Designing a minibinder for an Acidobacteriota rhamnogalacturonan lyase domain-containing protein

Here is our target, a rhamnogalacturonan lyase domain-containing protein from Acidobacteriota, or possibly one domain of it: MNRFCKFAGSFSVLLLMSATLLYSTRNVSAAGEGKITGTVKLDGTPPHQRPIDMSKEPSCAKEHAGKPVTTESVVVGPNNALQYVAVYISEGLPASAASQVPSQTPQWDQKGCQYIPHVMSLDVNQHFKVTNSDQTSHNIHPTPKPGGPNHEWNKSQPPGAPPIDAFWQGEEVAIPVKCNIHPWMHGYMVVVKGPTGVSDNTGSYALDGVPPGSYTLTAWQETYGTQTQKVTVAAGKPATADFTFKAK

And here is the 93-residue minibinder we started from: NAELVDKVLKEQKKLMKKAKKLAKDGDPELALAFLKRNYKAYKDWLKDKKDEGDVSPKEAKKMLKAFRKLIKKFLKEHHGEDLSDEEVEEWMN

Modelled complex:
């Protein structure tokens, strides 16, 4: 991170080379690049989740090597961390920031007979790619709400097929994704405008590129629904916003 | 497209290796179920690739015929059946 973008003006000759290049510095913007970080936790006992029986696909069962996996509807890590919570700005984002589409192309992989990641957050019109890392066929079958901006599709992906390139035309929280071959395979895509992120196995999330301002954040979890809070972002300083979902 | 055809034919052989292992480990029904779902997945995928213009109808027919040929050999070796293309297609659906 370069702090010199705020320093238009008086630099020495060594600093003059820096001053003449102020607008050429790569990831530095003027005082407009903020960040929201935080943690997500679960208060209470998650529902019991039975292990998935993958015996009909032995290579998938073997890949998990005696470590049973569940449907991932509630994934709790150390210190009551709640994973796979999508966080986004639901109010207050300027139209100029909301219309920016990230250039990154996130990957939705099919491995060990699971969708990885279980929850992916995306911007409207942001491209993502779907891959199959298994030596068996899967399909990806997103089921957006009928009558909304996004259309349902279903594509087969046998081993060695090229990646599928896709994107969503409108906001939707959240689009369920399933496999018709392996009925335990499911996940979600959360599609918004502006910065977004998903909590990891420590419950941590980050929203980058947030202009200074006052915002409403929303956190979405597939079982417990949504929570909101207000946050204020100052120039060049991370704001912190933590969420706690209740198991009941 | 020649690169895609070669890649697909190679992957079909890998799938057959897995089916043979499943049958050899004493689970011939699991091997047949594995082949059925993968054959259907390839048919669906080839239809999409034809519709998208990524493969010609001739290329799609070649790749599916190649898969049926491998399946015929498997069924002969593991079920004692010498099936026609039509019979293989019926068996896999």
């Amino acid at each position: 991170m370069n702090r010199f973008c705020k320093f238009a003006g008086s630099f020495s000759v060594l600093l003059l080379m820096s001053a003449t290049l102020l607008y050429s510095t790569r990831n530095v913007s003027a005082a407009g690049e903020g960040k929201i970080t935080g943690t997500v936790k679960l208060d209470g006992t998650p529902p019991h989740q039975r292990p998935i029986d993958m015996s009909k696909e032995p290579s998938c069962a073997k890949e998990h090597a005696g470590k049973p996996v569940t449907t991932e509807s509630v994934v709790v890590g150390p210190n009551n961390a709640l994973q796979y919570v999508a966080v986004y700005i639901s109010e207050g984002l300027p139209a100029s920031a909301a219309s920016q589409v990230p250039s990154q192309t996130p990957q939705w992989d099919q491995k060990g007979c699971q969708y990885i990641p279980h929850v992916m957050s995306l911007d409207v019109n942001q491209h993502f790619k779907v891959t199959n890392s298994d030596q068996t066929s899967h399909n990806i079958h997103p089921t957006p709400k009928p009558g909304g901006p996004n259309h349902e599709w279903n594509k087969s992906q046998p081993p060695g097929a090229p990646p599928i390139d896709a994107f969503w035309q409108g906001e939707e929280v959240a689009i369920p994704v399933k496999c018709n071959i392996h009925p335990w395979m499911h996940g979600y895509m959360v599609v918004v405008k502006g910065p977004t992120g998903v909590s990891d196995n420590t419950g941590s999330y980050a929203l980058d590129g947030v202009p200074p301002g006052s915002y409403t954040l929303t956190a979405w979890q597939e079982t417990y629904g949504t929570q909101t809070q207000k946050v204020t972002v100052a120039a060049g300083k991370p704001a912190t916003a933590d969420f706690t979902f209740k198991a009941k | 497209n020649a690169e895609l055809v070669d890649k697909v034919l190679k992957e079909q052989k890998k799938l057959m290796k897995k089916a043979k292992k499943l049958a050899k480990d004493g689970d011939p029904e699991l091997a047949l179920a594995f082949l059925k779902r993968n054959y259907k997945a390839y048919k669906d995928w080839l239809k999409d690739k034809k519709d998208e213009g990524d493969v010609s109808p001739k290329e799609a027919k070649k790749m599916l015929k190649a898969f049926r040929k491998l399946i015929k050999k498997f069924l002969k070796e593991h079920h004692g059946e010498d099936l026609s293309d039509e019979e293989v297609e019926e068996w896999m659906n």

The site was mostly loops. On the target, it comprised the stretch from S55 to S59, with a short helix at P58 and S59; a polar loop from Q135 to S137; the strand residues K155 and S156; a proline-rich loop from P158 to P162; and I181. The binder faced it with its first two helices. Every structure here was computed, as was every gain, loss or retention of binding; nothing was measured.

Each step made replacements in the baseline, meaning the best design up to that point.

1. When we introduced L4D+K18L+W91L, what we saw was tighter predicted binding. The binder's K18, in helix 1, had hydrogen-bonded to the target's S59 and the backbone of Q135, whereas leucine only grazed them. D4 settled closer to the target's P162 than L4 had, and position 91, in helix 4, made no lasting contact either way. The hydrogen bonds of K18 were apparently dispensable, though no single replacement could take the credit. All three entered the baseline.

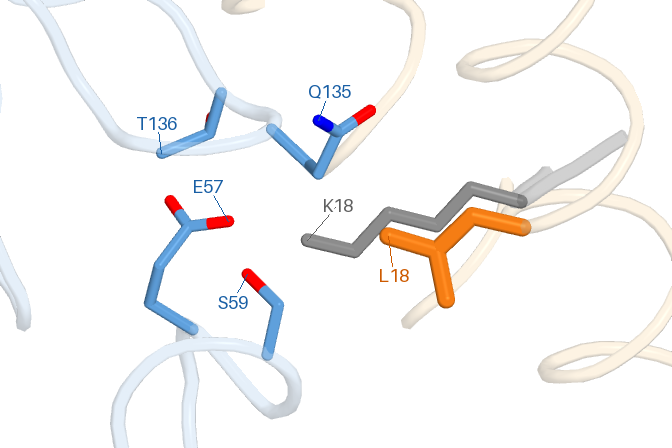
K18L near the target's S59 and Q135, with the old side chain gray, the new one orange and target residues blue. In every panel, a dashed line is a polar contact in that particular model; the text follows the consensus of the predictions, so the two can differ.

2. E11F+L30Y+E52S in the binder was expected to lower affinity for the target sharply. F11 still lay against the target's P159 and G160, and Y30 against its K56, so the aromatic rings found no new partners. Meanwhile the binder's E52, in helix 2, lost its salt bridge to the target's K155, which serine could not replace. That loss was a plausible cause, but the added bulk may also have mattered. We kept the baseline.

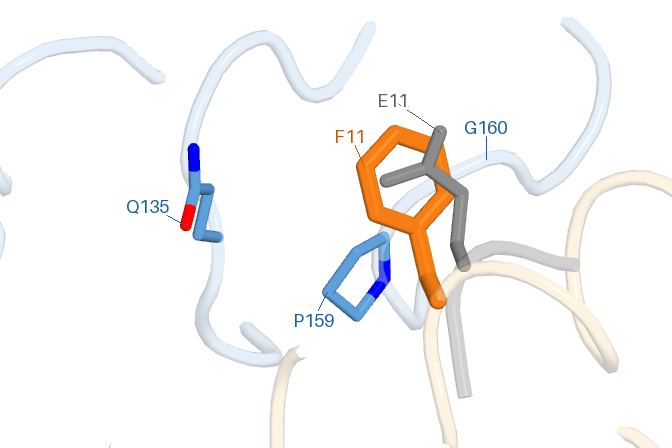
E11F beside the target's P159 and G160.

3. In silico, W45A greatly lowered affinity for the target. This tryptophan in helix 2 had covered the target's P158 and A161, while alanine reached only P158. The whole binder shifted, and its V8, L30 and R37 lost their nonpolar contacts with the target's G160, K56 and I181, respectively. Aromatic faces stack well on prolines, so this ring probably helped seat the binder. W45 stayed.

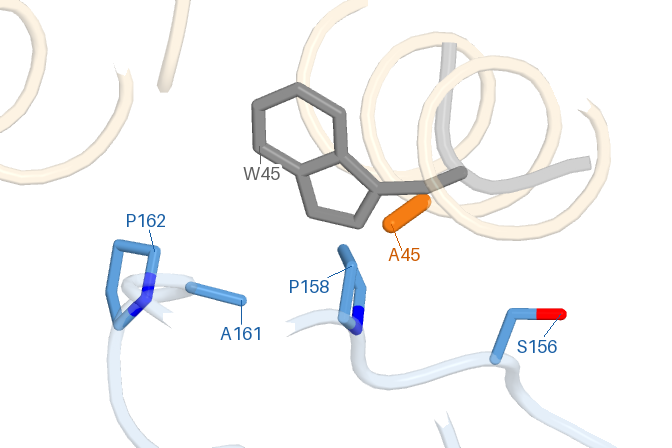
W45A beside the target's P158, A161 and P162.

4. According to the prediction, K14R+L30I+N38Y made the binder much worse at holding the target. The variant could not be placed reliably, so we had only the old contacts to go on. The binder's K14 had brushed the target's Q135, L30 had rested on K56, and N38, in helix 2, had hydrogen-bonded to T136 and S137. A bulky tyrosine could well have disrupted that close polar fit, although this step did not isolate it. None was kept.

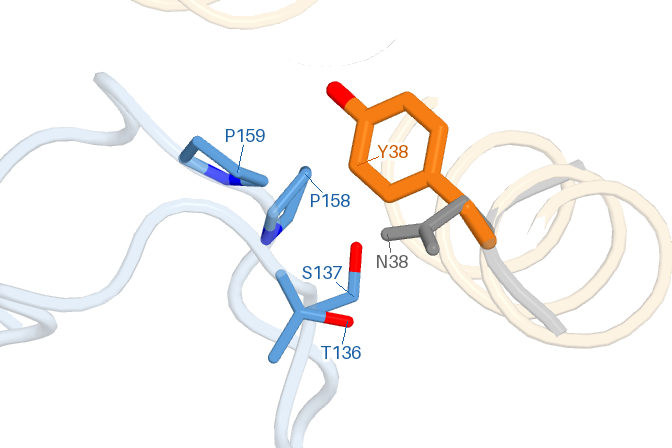
N38Y near the target's T136 and S137, with the variant laid onto the earlier design's pose.

5. The R37T variant's predicted affinity for the target decreased steeply. From helix 2, the arginine had formed a salt bridge with the target's E57, hydrogen-bonded to the backbone of K56 and leaned on I181. Threonine has neither that charge nor that reach, which may have mattered in this baseline, but no dependable binding arrangement emerged for us to inspect. We retained R37.

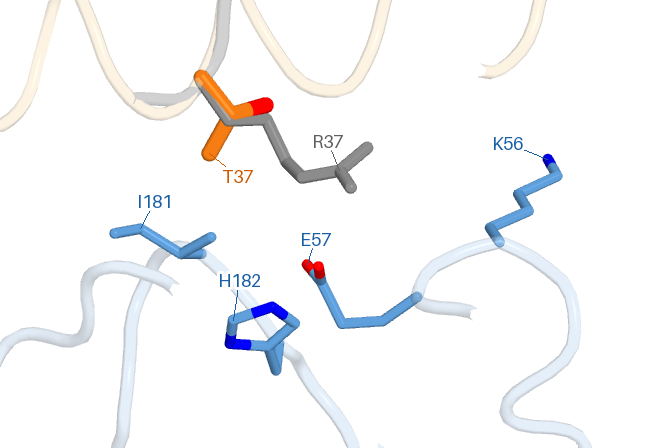
R37T near the target's K56, E57 and I181, with the variant laid onto the earlier design's pose.

6. When we introduced E11A, the computed binding became tighter. The glutamate in helix 1 had lain against the target's P159 and G160, and alanine touched just P159. That patch offers no positive charge, so a small nonpolar group may have fitted without the cost of stripping water from a carboxylate. This reading also fitted the phenylalanine of step 2, which was uncharged but large, and came with other changes. E11A joined the baseline.

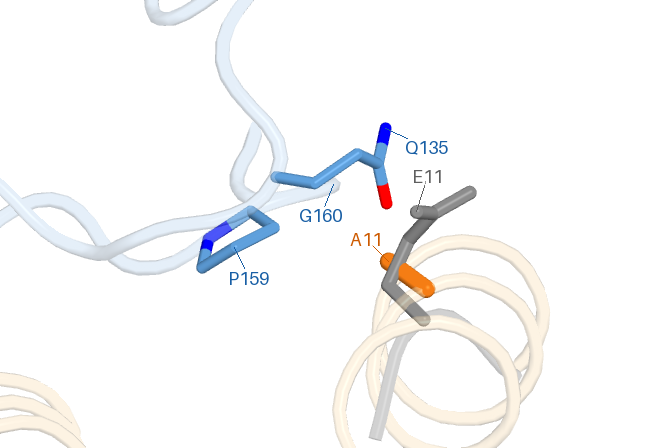
E11A beside the target's P159 and G160.

7. R37T, now in the binder carrying A11, was expected to leave affinity for the target about intact. The salt bridge to the target's E57 and the hydrogen bond to K56 disappeared, and threonine nestled against I181 instead. The contrast with step 5 was not explained by the contacts; perhaps the improved baseline depended less on the arginine. With no clear gain, R37 remained.

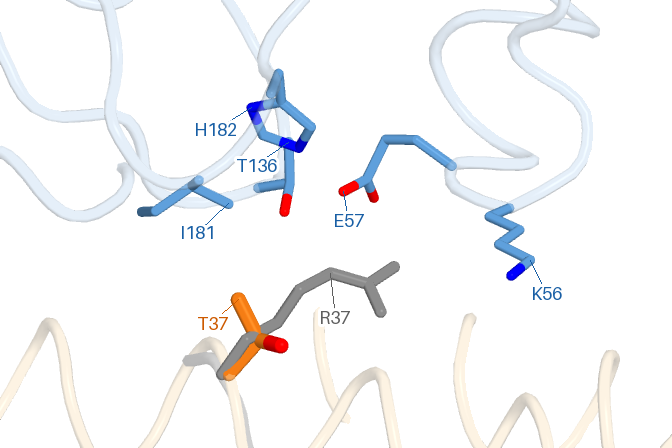
R37T among the target's K56, E57 and I181.

8. In silico, D4L+L22V raised affinity for the target. Both replacements were in helix 1. Position 4 returned to its original leucine and only skimmed the target's G160 and P162, while the smaller V22 kept the contact with P58. Elsewhere, the binder's L15 gained contact with the target's Q135, F34 met P58, and Y42 hydrogen-bonded to the backbone of P159, although N38 lost its bond to T136. The helices may have settled more snugly, but we could not say which replacement was responsible. Both were carried forward.

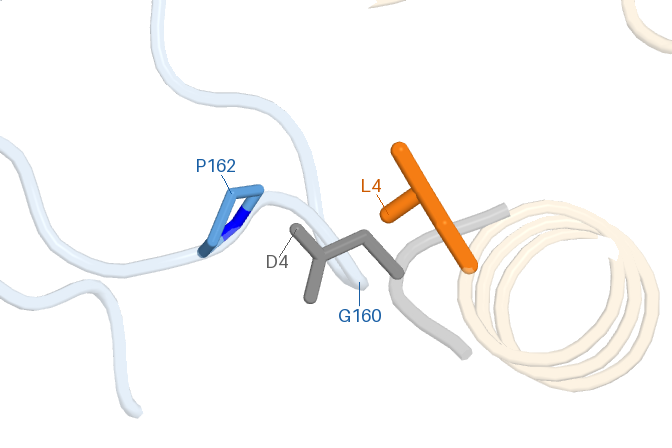
D4L near the target's G160 and P162.

9. According to the prediction, D25E+R37T made the binder no better or worse at holding the target. Position 25, in helix 1, had no persistent contact before or after. T37 again gave up the arginine's polar bonds, this time scarcely reaching the target's I181, and the binder's K21 came near the like-charged K62 of the target. Once more, R37 looked replaceable in a design carrying A11. The baseline stood.

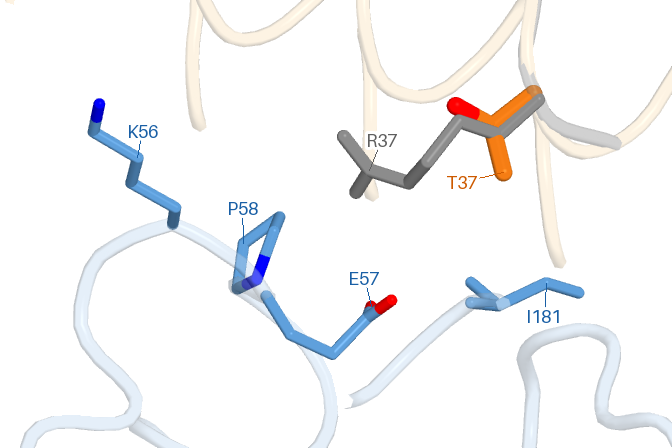
R37T near the target's K56, E57 and I181.

10. The L15G variant's predicted affinity for the target decreased. The leucine in helix 1 had spanned the target's Q135 and P159, while glycine was left with only a faint touch on Q135. Neighboring contacts rearranged, and the binder's Y42 lost its hydrogen bond to P159. Glycine probably left a gap, and it also tends to destabilize helices. We kept L15.

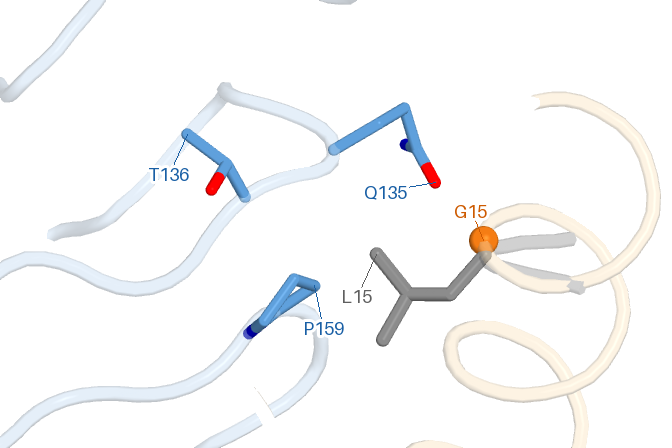
L15G between the target's Q135 and P159.

11. When we introduced L15S, the model showed looser binding. Serine formed a hydrogen bond to the backbone of the target's Q135, but did not reach P159. The binder's Y42 again lost its bond, and F34 moved from the target's E57 and P58 toward T136. Taken with glycine, this suggested that position 15 needed nonpolar bulk, for which a new hydrogen bond was no substitute. L15 stayed.

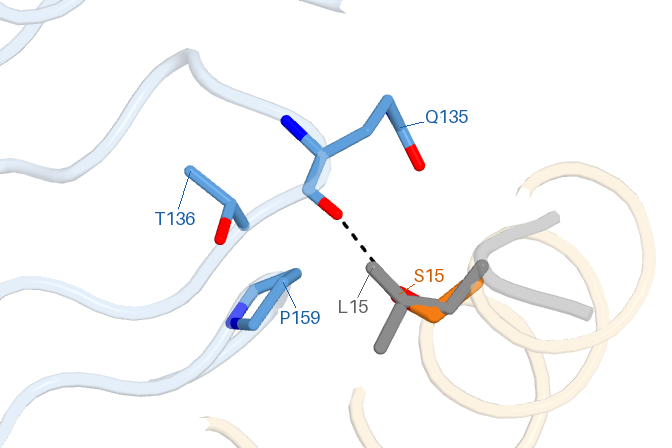
L15S near the target's Q135, T136 and P159.

12. L15G+L18K in the binder was expected to lower affinity for the target severely. G15 again lost the target's P159. The restored K18 lay against S59 and Q135 without the hydrogen bonds it had made at the start. Because the drop exceeded that for L15G alone, lysine seemed to add a penalty in this setting, perhaps by partly burying an unpaired charge. Neither replacement was adopted.

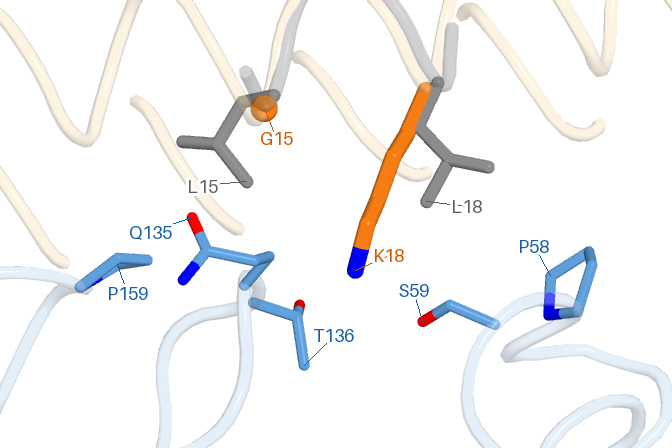
L15G+L18K near the target's S59, Q135 and P159.

13. In silico, A41H+D44S lowered affinity for the target. In helix 2, A41 had hydrogen-bonded through its backbone to the target's S156. Histidine also bonded to S156 and added contacts with S137 and I181, while position 44 barely reached S156 as either residue. The extra contacts did not account for the decline; the ring may have crowded a close approach, or D44 may have had some other role. The baseline was unchanged.

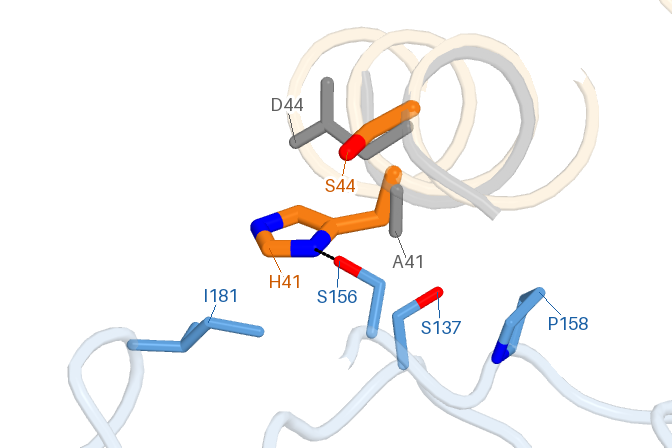
A41H+D44S near the target's S137, S156 and I181.

14. According to the prediction, L30D+W45Y left the binder about as good at holding the target. D30 stayed against the target's K56 and added a salt bridge to it. Y45 preserved the contacts with P158 and A161, trading P162 for S156, while the binder's L15, L18 and F34 each lost a contact. Unlike alanine, tyrosine seemed able to stand in for tryptophan, though the new salt bridge might have masked a cost. We did not adopt the pair.

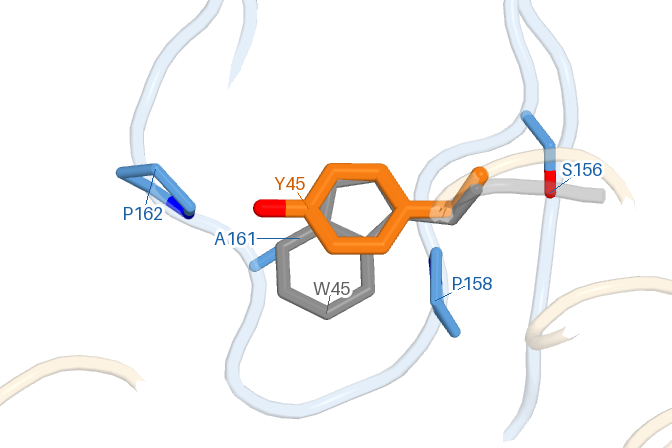
W45Y beside the target's S156, P158 and A161.

The best design overall came from step 8. It carried E11A+K18L+L22V+W91L relative to the start, and was predicted to bind far better, with a confidently modelled interface.

Here is its sequence: NAELVDKVLKAQKKLMKLAKKVAKDGDPELALAFLKRNYKAYKDWLKDKKDEGDVSPKEAKKMLKAFRKLIKKFLKEHHGEDLSDEEVEELMN

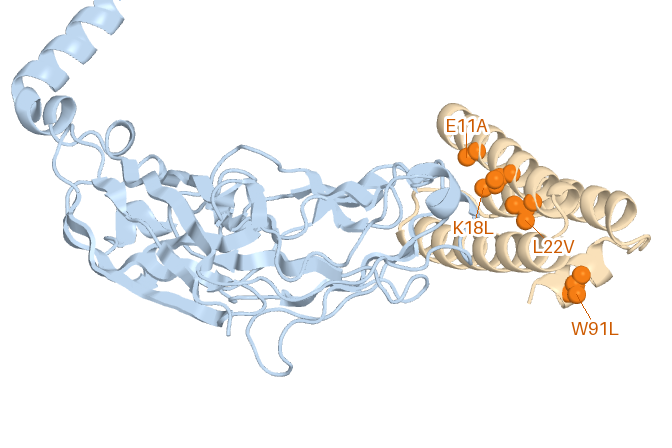
The whole final complex, with the target pale blue, the binder pale orange and side chains that differ from the start as orange spheres.

So what does this target want? At its proline-rich loop, the predictions favored nonpolar cover from the binder: a small alanine at 11, leucine at 15, and a large aromatic at 45, with Y42 alongside. At the target's P58 and S59, they favored the design with V22 and L18, although neither gain was tested alone.

The favored design also kept N38 hydrogen-bonded to the target's S137, a small A41 against S156, and E52 paired with K155. Those positions were only changed in combination, so the evidence for each was indirect. The binder's R37 paired with the target's E57, but proved replaceable in the later baselines, and position 30 appeared to accept leucine or aspartate beside K56.

The predictions argued against shrinking positions 15 or 45, returning charge to 11 or 18, and, less certainly, putting bulky rings at 38 or 41. Here, an added hydrogen bond or salt bridge was no guarantee of better predicted binding.